The surface this minibinder covers on a Pseudomonas DUF6957 domain-containing protein spans two helical stretches and neighboring loops and strands. It mixes exposed hydrophobic side chains with charged ones. All structures and binding effects described here are computed, not measured.

Target sequence: MWLSETIKVGKVEAALVADLLSEHGLSLEGDGQPDDVIVETACANNQGQPFYVVRDWLLLDIMVPSDVEDDLKAMGLQPTVVFANTVVYDSKARGSRVGAIRSSFQRVLDDYTFESMHTRFVLAGPGMRKHVSLPALLALENA

Starting binder: MIKIIKMTKSEKKKLRKIVKSLIENGSHFSPRQLFILELQWILLPSDDDDDDDEEEVEIYFLR

Here is the predicted structure of the unmutated complex.
Amino acid sequence: MWLSETIKVGKVEAALVADLLSEHGLSLEGDGQPDDVIVETACANNQGQPFYVVRDWLLLDIMVPSDVEDDLKAMGLQPTVVFANTVVYDSKARGSRVGAIRSSFQRVLDDYTFESMHTRFVLAGPGMRKHVSLPALLALENA
Amino acid sequence: MIKIIKMTKSEKKKLRKIVKSLIENGSHFSPRQLFILELQWILLPSDDDDDDDEEEVEIYFLR
Repeated sequence: MWLSETIKVGKVEAALVADLLSEHGLSLEGDGQPDDVIVETACANNQGQPFYVVRDWLLLDIMVPSDVEDDLKAMGLQPTVVFANTVVYDSKARGSRVGAIRSSFQRVLDDYTFESMHTRFVLAGPGMRKHVSLPALLALENA
Repeated sequence: MIKIIKMTKSEKKKLRKIVKSLIENGSHFSPRQLFILELQWILLPSDDDDDDDEEEVEIYFLR
């Protein structure tokens, strides 16, 4: 399922698909509550800030040179992003929406909430965490 | 979209500052747009001596 979606996305670049498949992912559980409960809690906890509740998520730790990592840390960021195939709730739309979503770089990951500089992503249900090379990630953005 | 543009080191430093400002003040950008800006920022070198030579730079176009 998620692997099938990744292979479909990776059809654009064979090297990207091979890179994503070459490392074993770490399985993570995420917030195990029903979607309605997660959404209700997220609405209460994130008033006034944009947020998403997502399923089928993948945390990508991007392998970057140490000077790039230092620059990110100086901005309060880490070289990690989240990709999710399902958007259960988009706070701006006040409902679900079709399509996958990708975050910007991580500020904080705590209590099943991935926080980027301007947006929060509540991670519902099981997901994975993988390393990815920077060239592979850049190839994905060539389209 | 990616475009290849020749830039001097001075122009790259100016662009890097602009991109950083867009990221920091970019609450109106989508998560994908912010990701593209952050990618652009990390790809612009921060520490080089003055150099008059132009070189090709990949510019990631926001959508």

The binder's second helix supplies most of the starting contacts, including those to target Phe105 and Leu138, while its first helix lies against target Met75 and His118. Each mutant is built on the best design so far, the incumbent, and its mutations carry forward only if it takes that place.

## Mutant 1: I23Y/P31E

I23Y/P31E is predicted to bind on par with the incumbent, which stays. In the first helix, Tyr23 keeps the isoleucine's contacts and adds target Leu77. In the second, Glu31 gives up the proline's contact with target Tyr52 but hydrogen-bonds to Ser104, Ser116 and Thr119. The binder shifts and its Ile36 and Leu43 lose their packing, perhaps canceling the gains.

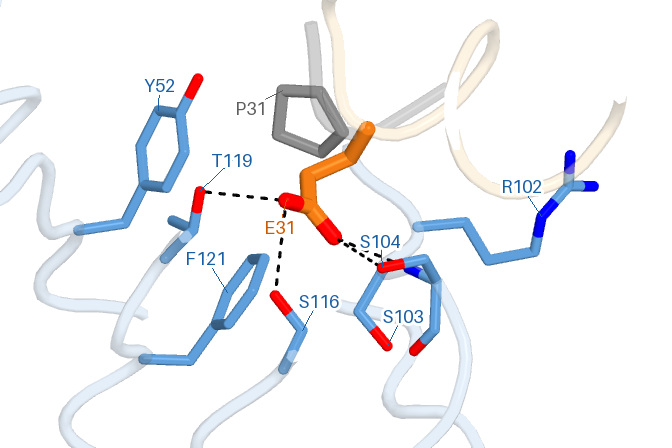
P31E near target Tyr52, Ser104, Ser116 and Thr119, with the old side chain gray, the new one orange and target residues blue. Here and below, any dashes link polar atoms that lie close in one sampled model; the text counts only contacts that most of the models share.

## Mutant 2: G26A/E38G

G26A/E38G, set against the incumbent, is a far weaker binder in the model. Loop residue Gly26 only grazes target His118, but Glu38, in the second helix, rests against target Phe105 and hydrogen-bonds to its backbone. Glycine has no side chain to do either. That is a plausible cause, though the mutant cannot be placed reliably.

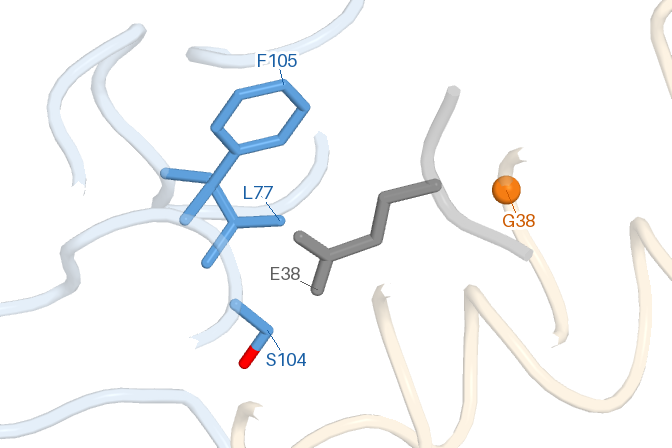
E38G, overlaid on the earlier pose, beside target Leu77, Ser104 and Phe105.

## Mutant 3: E38T/L39Y

E38T/L39Y is expected to weaken binding greatly, and no dependable arrangement emerges. Threonine may be too short to reach the backbone of target Phe105, while tyrosine may crowd the spot where binder Leu39 meets target Leu138.

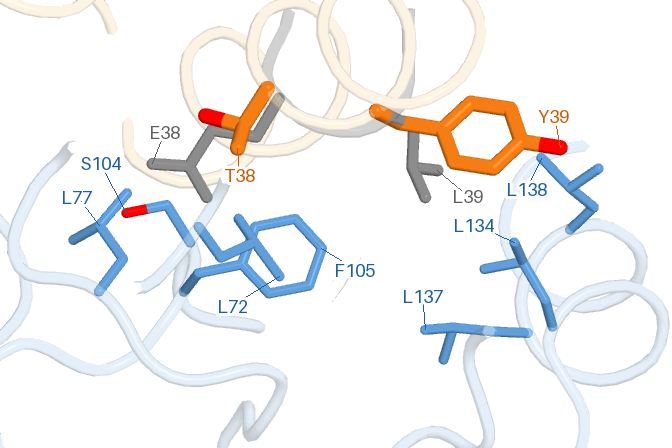
E38T/L39Y with target Phe105, Leu134, Leu137 and Leu138.

## Mutant 4: G26K/Y60W

G26K/Y60W is predicted to associate far less readily than the incumbent, with its position uncertain. Binder Gly26 and the second strand's Tyr60 only brush target His118 and Leu138, respectively, so lost contacts explain little. The loop may need glycine's backbone flexibility.

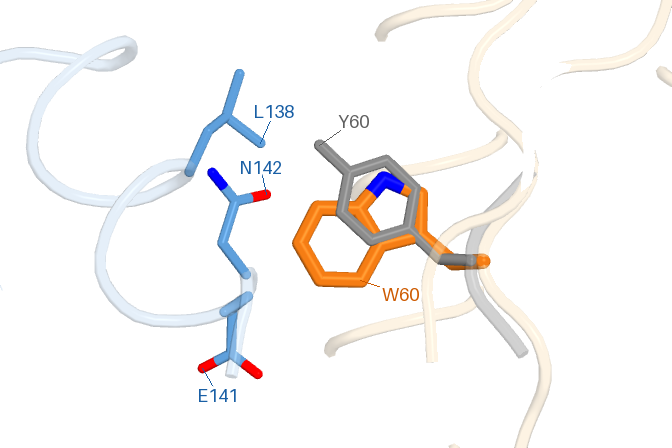
Y60W, overlaid on the earlier pose, near target Leu138, Glu141 and Asn142.

## Mutant 5: L34Q/P45K

L34Q/P45K is predicted to bind far more tightly and becomes the incumbent. In the second helix, Gln34 lies against target His118 as leucine does. In the following loop, where proline makes no lasting contact, Lys45 reaches target Asp67 and forms a salt bridge with Asp71. A long, positive side chain suits this acidic patch and probably helps, although neither mutation is tested alone.

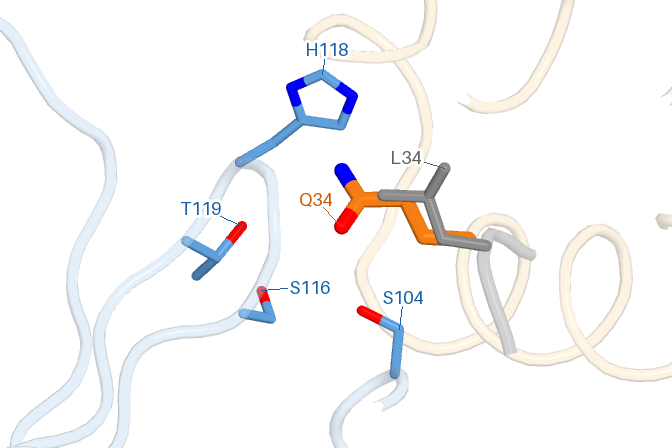
L34Q beside target Ser104, Ser116, His118 and Thr119.

## Mutant 6: L39I/W41F

L39I/W41F is modelled as a roughly equivalent binder and is not kept. Within the second helix, Ile39 retains target Leu138 and adds Phe105, which binder Ile42 lets go. The smaller ring of Phe41 keeps target Met75 but loses Asp71 and Leu72. Gains and losses may balance.

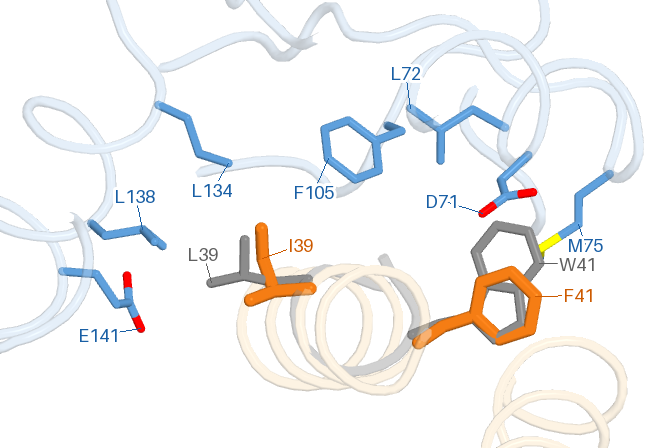
L39I/W41F among target Asp71, Leu72, Met75, Phe105 and Leu138.

## Mutant 7: P31Y/Y60Q

P31Y/Y60Q sharply weakens predicted binding and leaves the complex ill defined. In the incumbent, Pro31 nestles against target Tyr52 and Phe121, and Tyr60 now leans on target Glu141. A bulky tyrosine may not fit the proline's space, and glutamine lacks a broad ring for packing.

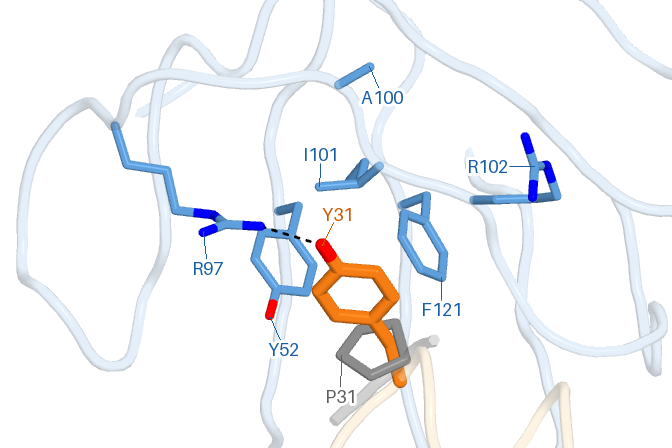
P31Y near target Tyr52, Ile101, Arg102 and Phe121.

## Mutant 8: P31T/E38D

P31T/E38D is expected to associate far less readily, and its placement is unreliable. Aspartate keeps the charge of binder Glu38 but is one carbon shorter, so reaching the backbone of target Phe105 may matter more than charge alone. Threonine could also disturb the proline's fit against the target's aromatic rings.

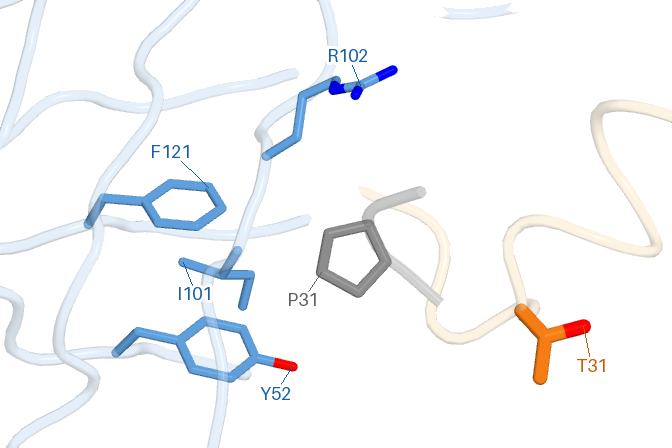
P31T, overlaid on the earlier pose, with target Tyr52 and Phe121.

## Mutant 9: L43F/K45Y

L43F/K45Y is predicted to bind more loosely than the incumbent. Late in the second helix, Phe43 keeps target Leu138 and adds Trp2 and Leu3. Tyr45, however, hardly reaches target Asp71. The extra hydrophobic contact apparently fails to repay the lost salt bridge.

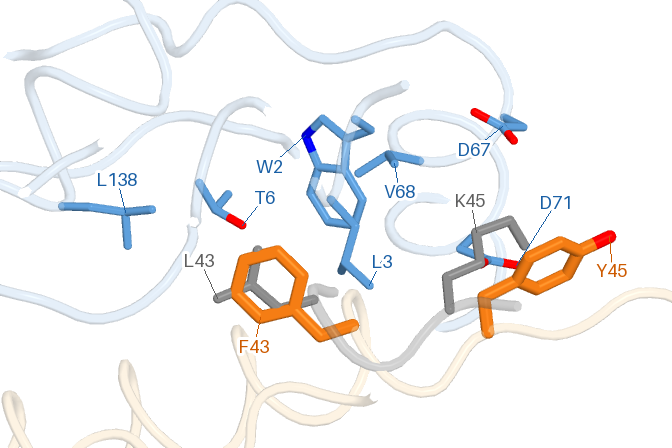
L43F/K45Y with target Trp2, Leu3, Asp67, Asp71 and Leu138.

## Mutant 10: K20W/L43Y

K20W/L43Y, compared with the incumbent, is computed to be a far weaker binder. Trp20, in the first helix, adds target Met117 to the existing Met75 contact, and Tyr43 still meets target Leu138. Elsewhere, binder Ile23 loses target Met75 and binder Lys45 loses target Asp67. Large rings may unsettle their neighbors, though these changes hardly explain so large a drop.

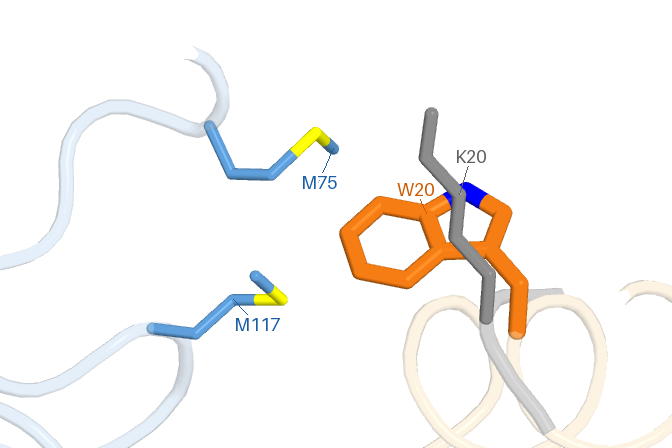
K20W beside target Met75 and Met117.

## Mutant 11: L39I/Y60G

L39I/Y60G weakens modelled binding. Ile39 again adds target Phe105, while glycine removes the ring that rests on target Glu141. Since L39I also appears in the neutral sixth mutant, suspicion falls on Y60G, without proof.

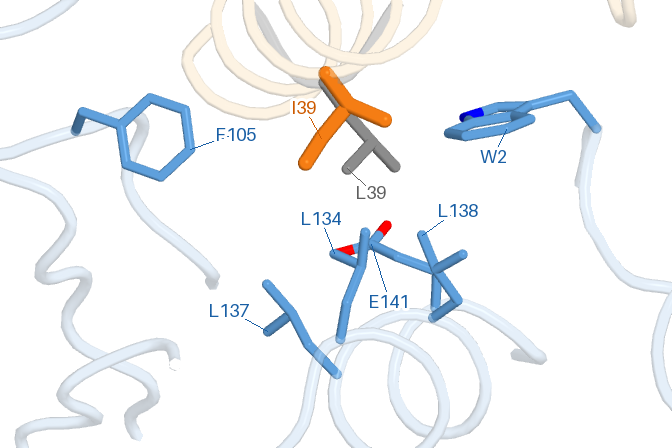
L39I among target Phe105, Leu134, Leu137 and Leu138.

## Mutant 12: E24D/E38K

E24D/E38K is predicted to associate much less readily, with no trustworthy pose. Glu24, in the first helix, only skims target Met75, Met117 and His118. The likelier problem is binder Lys38, whose positive side chain cannot accept a hydrogen bond from the backbone of target Phe105.

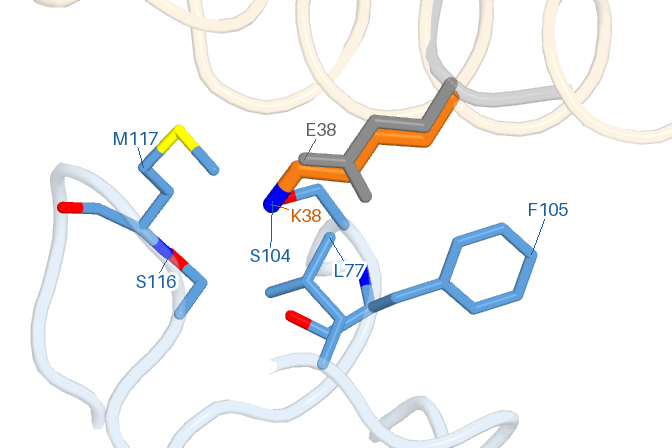
E38K, overlaid on the earlier pose, near target Ser104 and Phe105.

## Mutant 13: I23K/R32M

I23K/R32M is expected to bind more loosely than the incumbent. Lys23 preserves the backbone hydrogen bond to target His118 but loses Met117. In the second helix, Met32 touches target Arg102 without arginine's repulsion, yet forfeits the salt bridge to Glu141. Among several gains and losses elsewhere, binder Arg16 loses its bridge to target Asp71. The broken charge pairs may outweigh the new contacts.

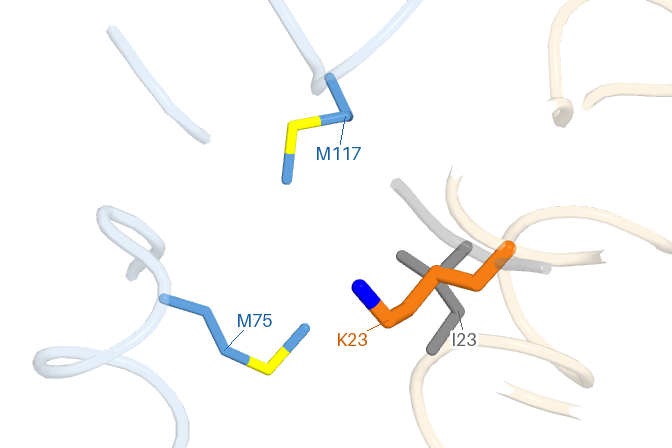
I23K beside target Met75 and Met117.

## Mutant 14: F35R/Y60E

F35R/Y60E is a far weaker binder in the model and cannot be positioned with confidence. Phe35, central to the second helix, sits among target Val81, Arg102, Ser104, Leu137 and Glu141. Arginine would bring a charge into this partly hydrophobic site, while binder Glu60 could repel target Glu141.

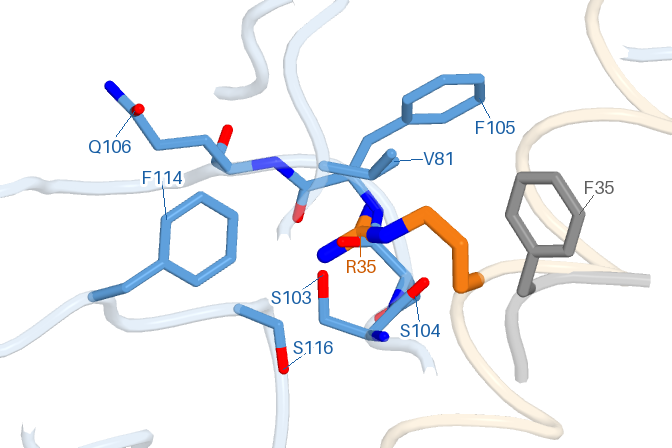
F35R, overlaid on the earlier pose, with target Val81, Ser104 and Phe105.

## Mutant 15: E24I/R32D

E24I/R32D strengthens predicted binding, and both mutations join the incumbent. Ile24 remains peripheral, like the glutamate it replaces. Asp32 gives up the bridge to target Glu141 and forms one with Arg102, turning a repulsion into an attraction. This plausibly drives the gain, though it is not isolated. Meanwhile, binder Arg63 approaches the like-charged target Arg102, and binder Gly26 loses a backbone hydrogen bond to target His118.

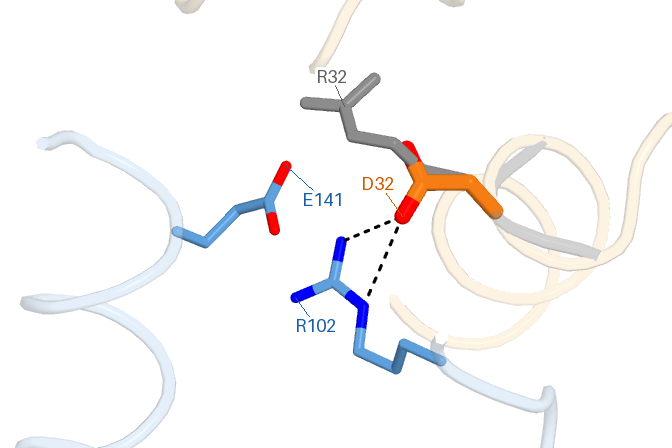
R32D with target Arg102 and Glu141.

## Mutant 16: P31H/Y60W

P31H/Y60W is computed to associate less readily than the new incumbent. His31 hydrogen-bonds to target Tyr52 and meets Ile101 but leaves Phe121. Trp60 spreads from target Glu141 onto Leu138 and Asn142. The contacts alone do not explain the decline, although proline's rigidity early in the helix may be missed.

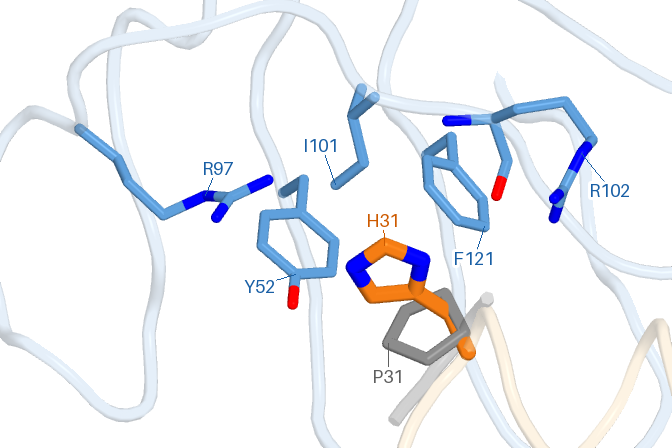
P31H near target Tyr52, Ile101 and Phe121.

## Mutant 17: D32E/K45S

D32E/K45S is predicted to bind more loosely than the incumbent. The longer Glu32 pairs with target Arg97 instead of Arg102, and the short, neutral Ser45 loses target Asp67 and the bridge to Asp71. Either change could be responsible, even though binder Gly26 regains its hydrogen bond.

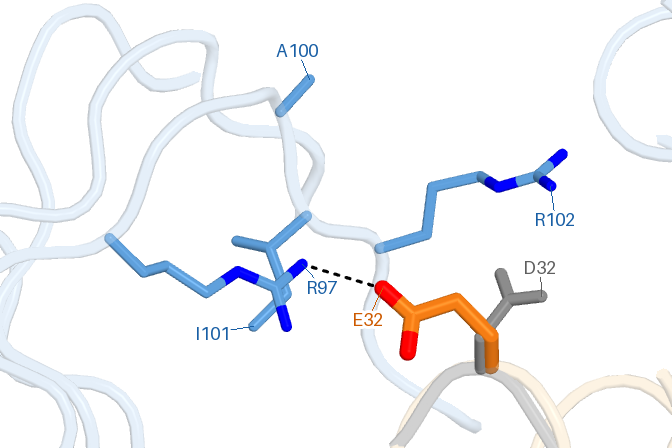
D32E near target Arg97 and Arg102.

## What the predictions favor

The best design carries E24I/R32D/L34Q/P45K. It is predicted to bind far better than the starting design, with a confidently modelled interface.

Final binder: MIKIIKMTKSEKKKLRKIVKSLIINGSHFSPDQQFILELQWILLKSDDDDDDDEEEVEIYFLR

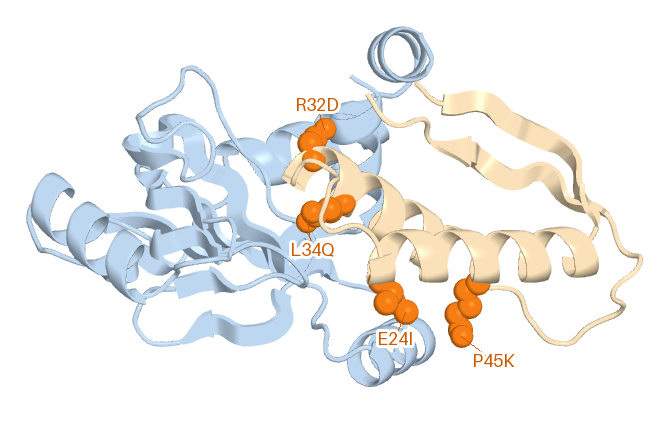
The final complex, with the target pale blue, the binder pale orange and the side chains that differ from the start as orange spheres.

The predictions favor a second helix that presents hydrophobic side chains: aromatic Phe35 toward target Val81 and Leu137, Trp41 and Ile42 around target Leu72, and Leu39 and Leu43 on target Leu138. The first helix adds Ile23 against target Met117. Glutamate appears best at binder position 38, where it reaches the backbone of target Phe105. Every mutant replacing it fares far worse, though each has a second mutation.

Around this core, the predictions favor complementary charges with the proper reach: binder Lys45 and Arg16 for target Asp71, and binder Asp32 for target Arg102. They also support keeping binder Gly26, Pro31 and Tyr60, although one mutant tolerates glutamate at position 31.

They disfavor binders that shorten or reverse Glu38, put a charge at position 35, or remove the charge at position 45. Larger rings at binder positions 20, 31, 43 and 60 bring no predicted benefit in the combinations tried, even when they add contacts.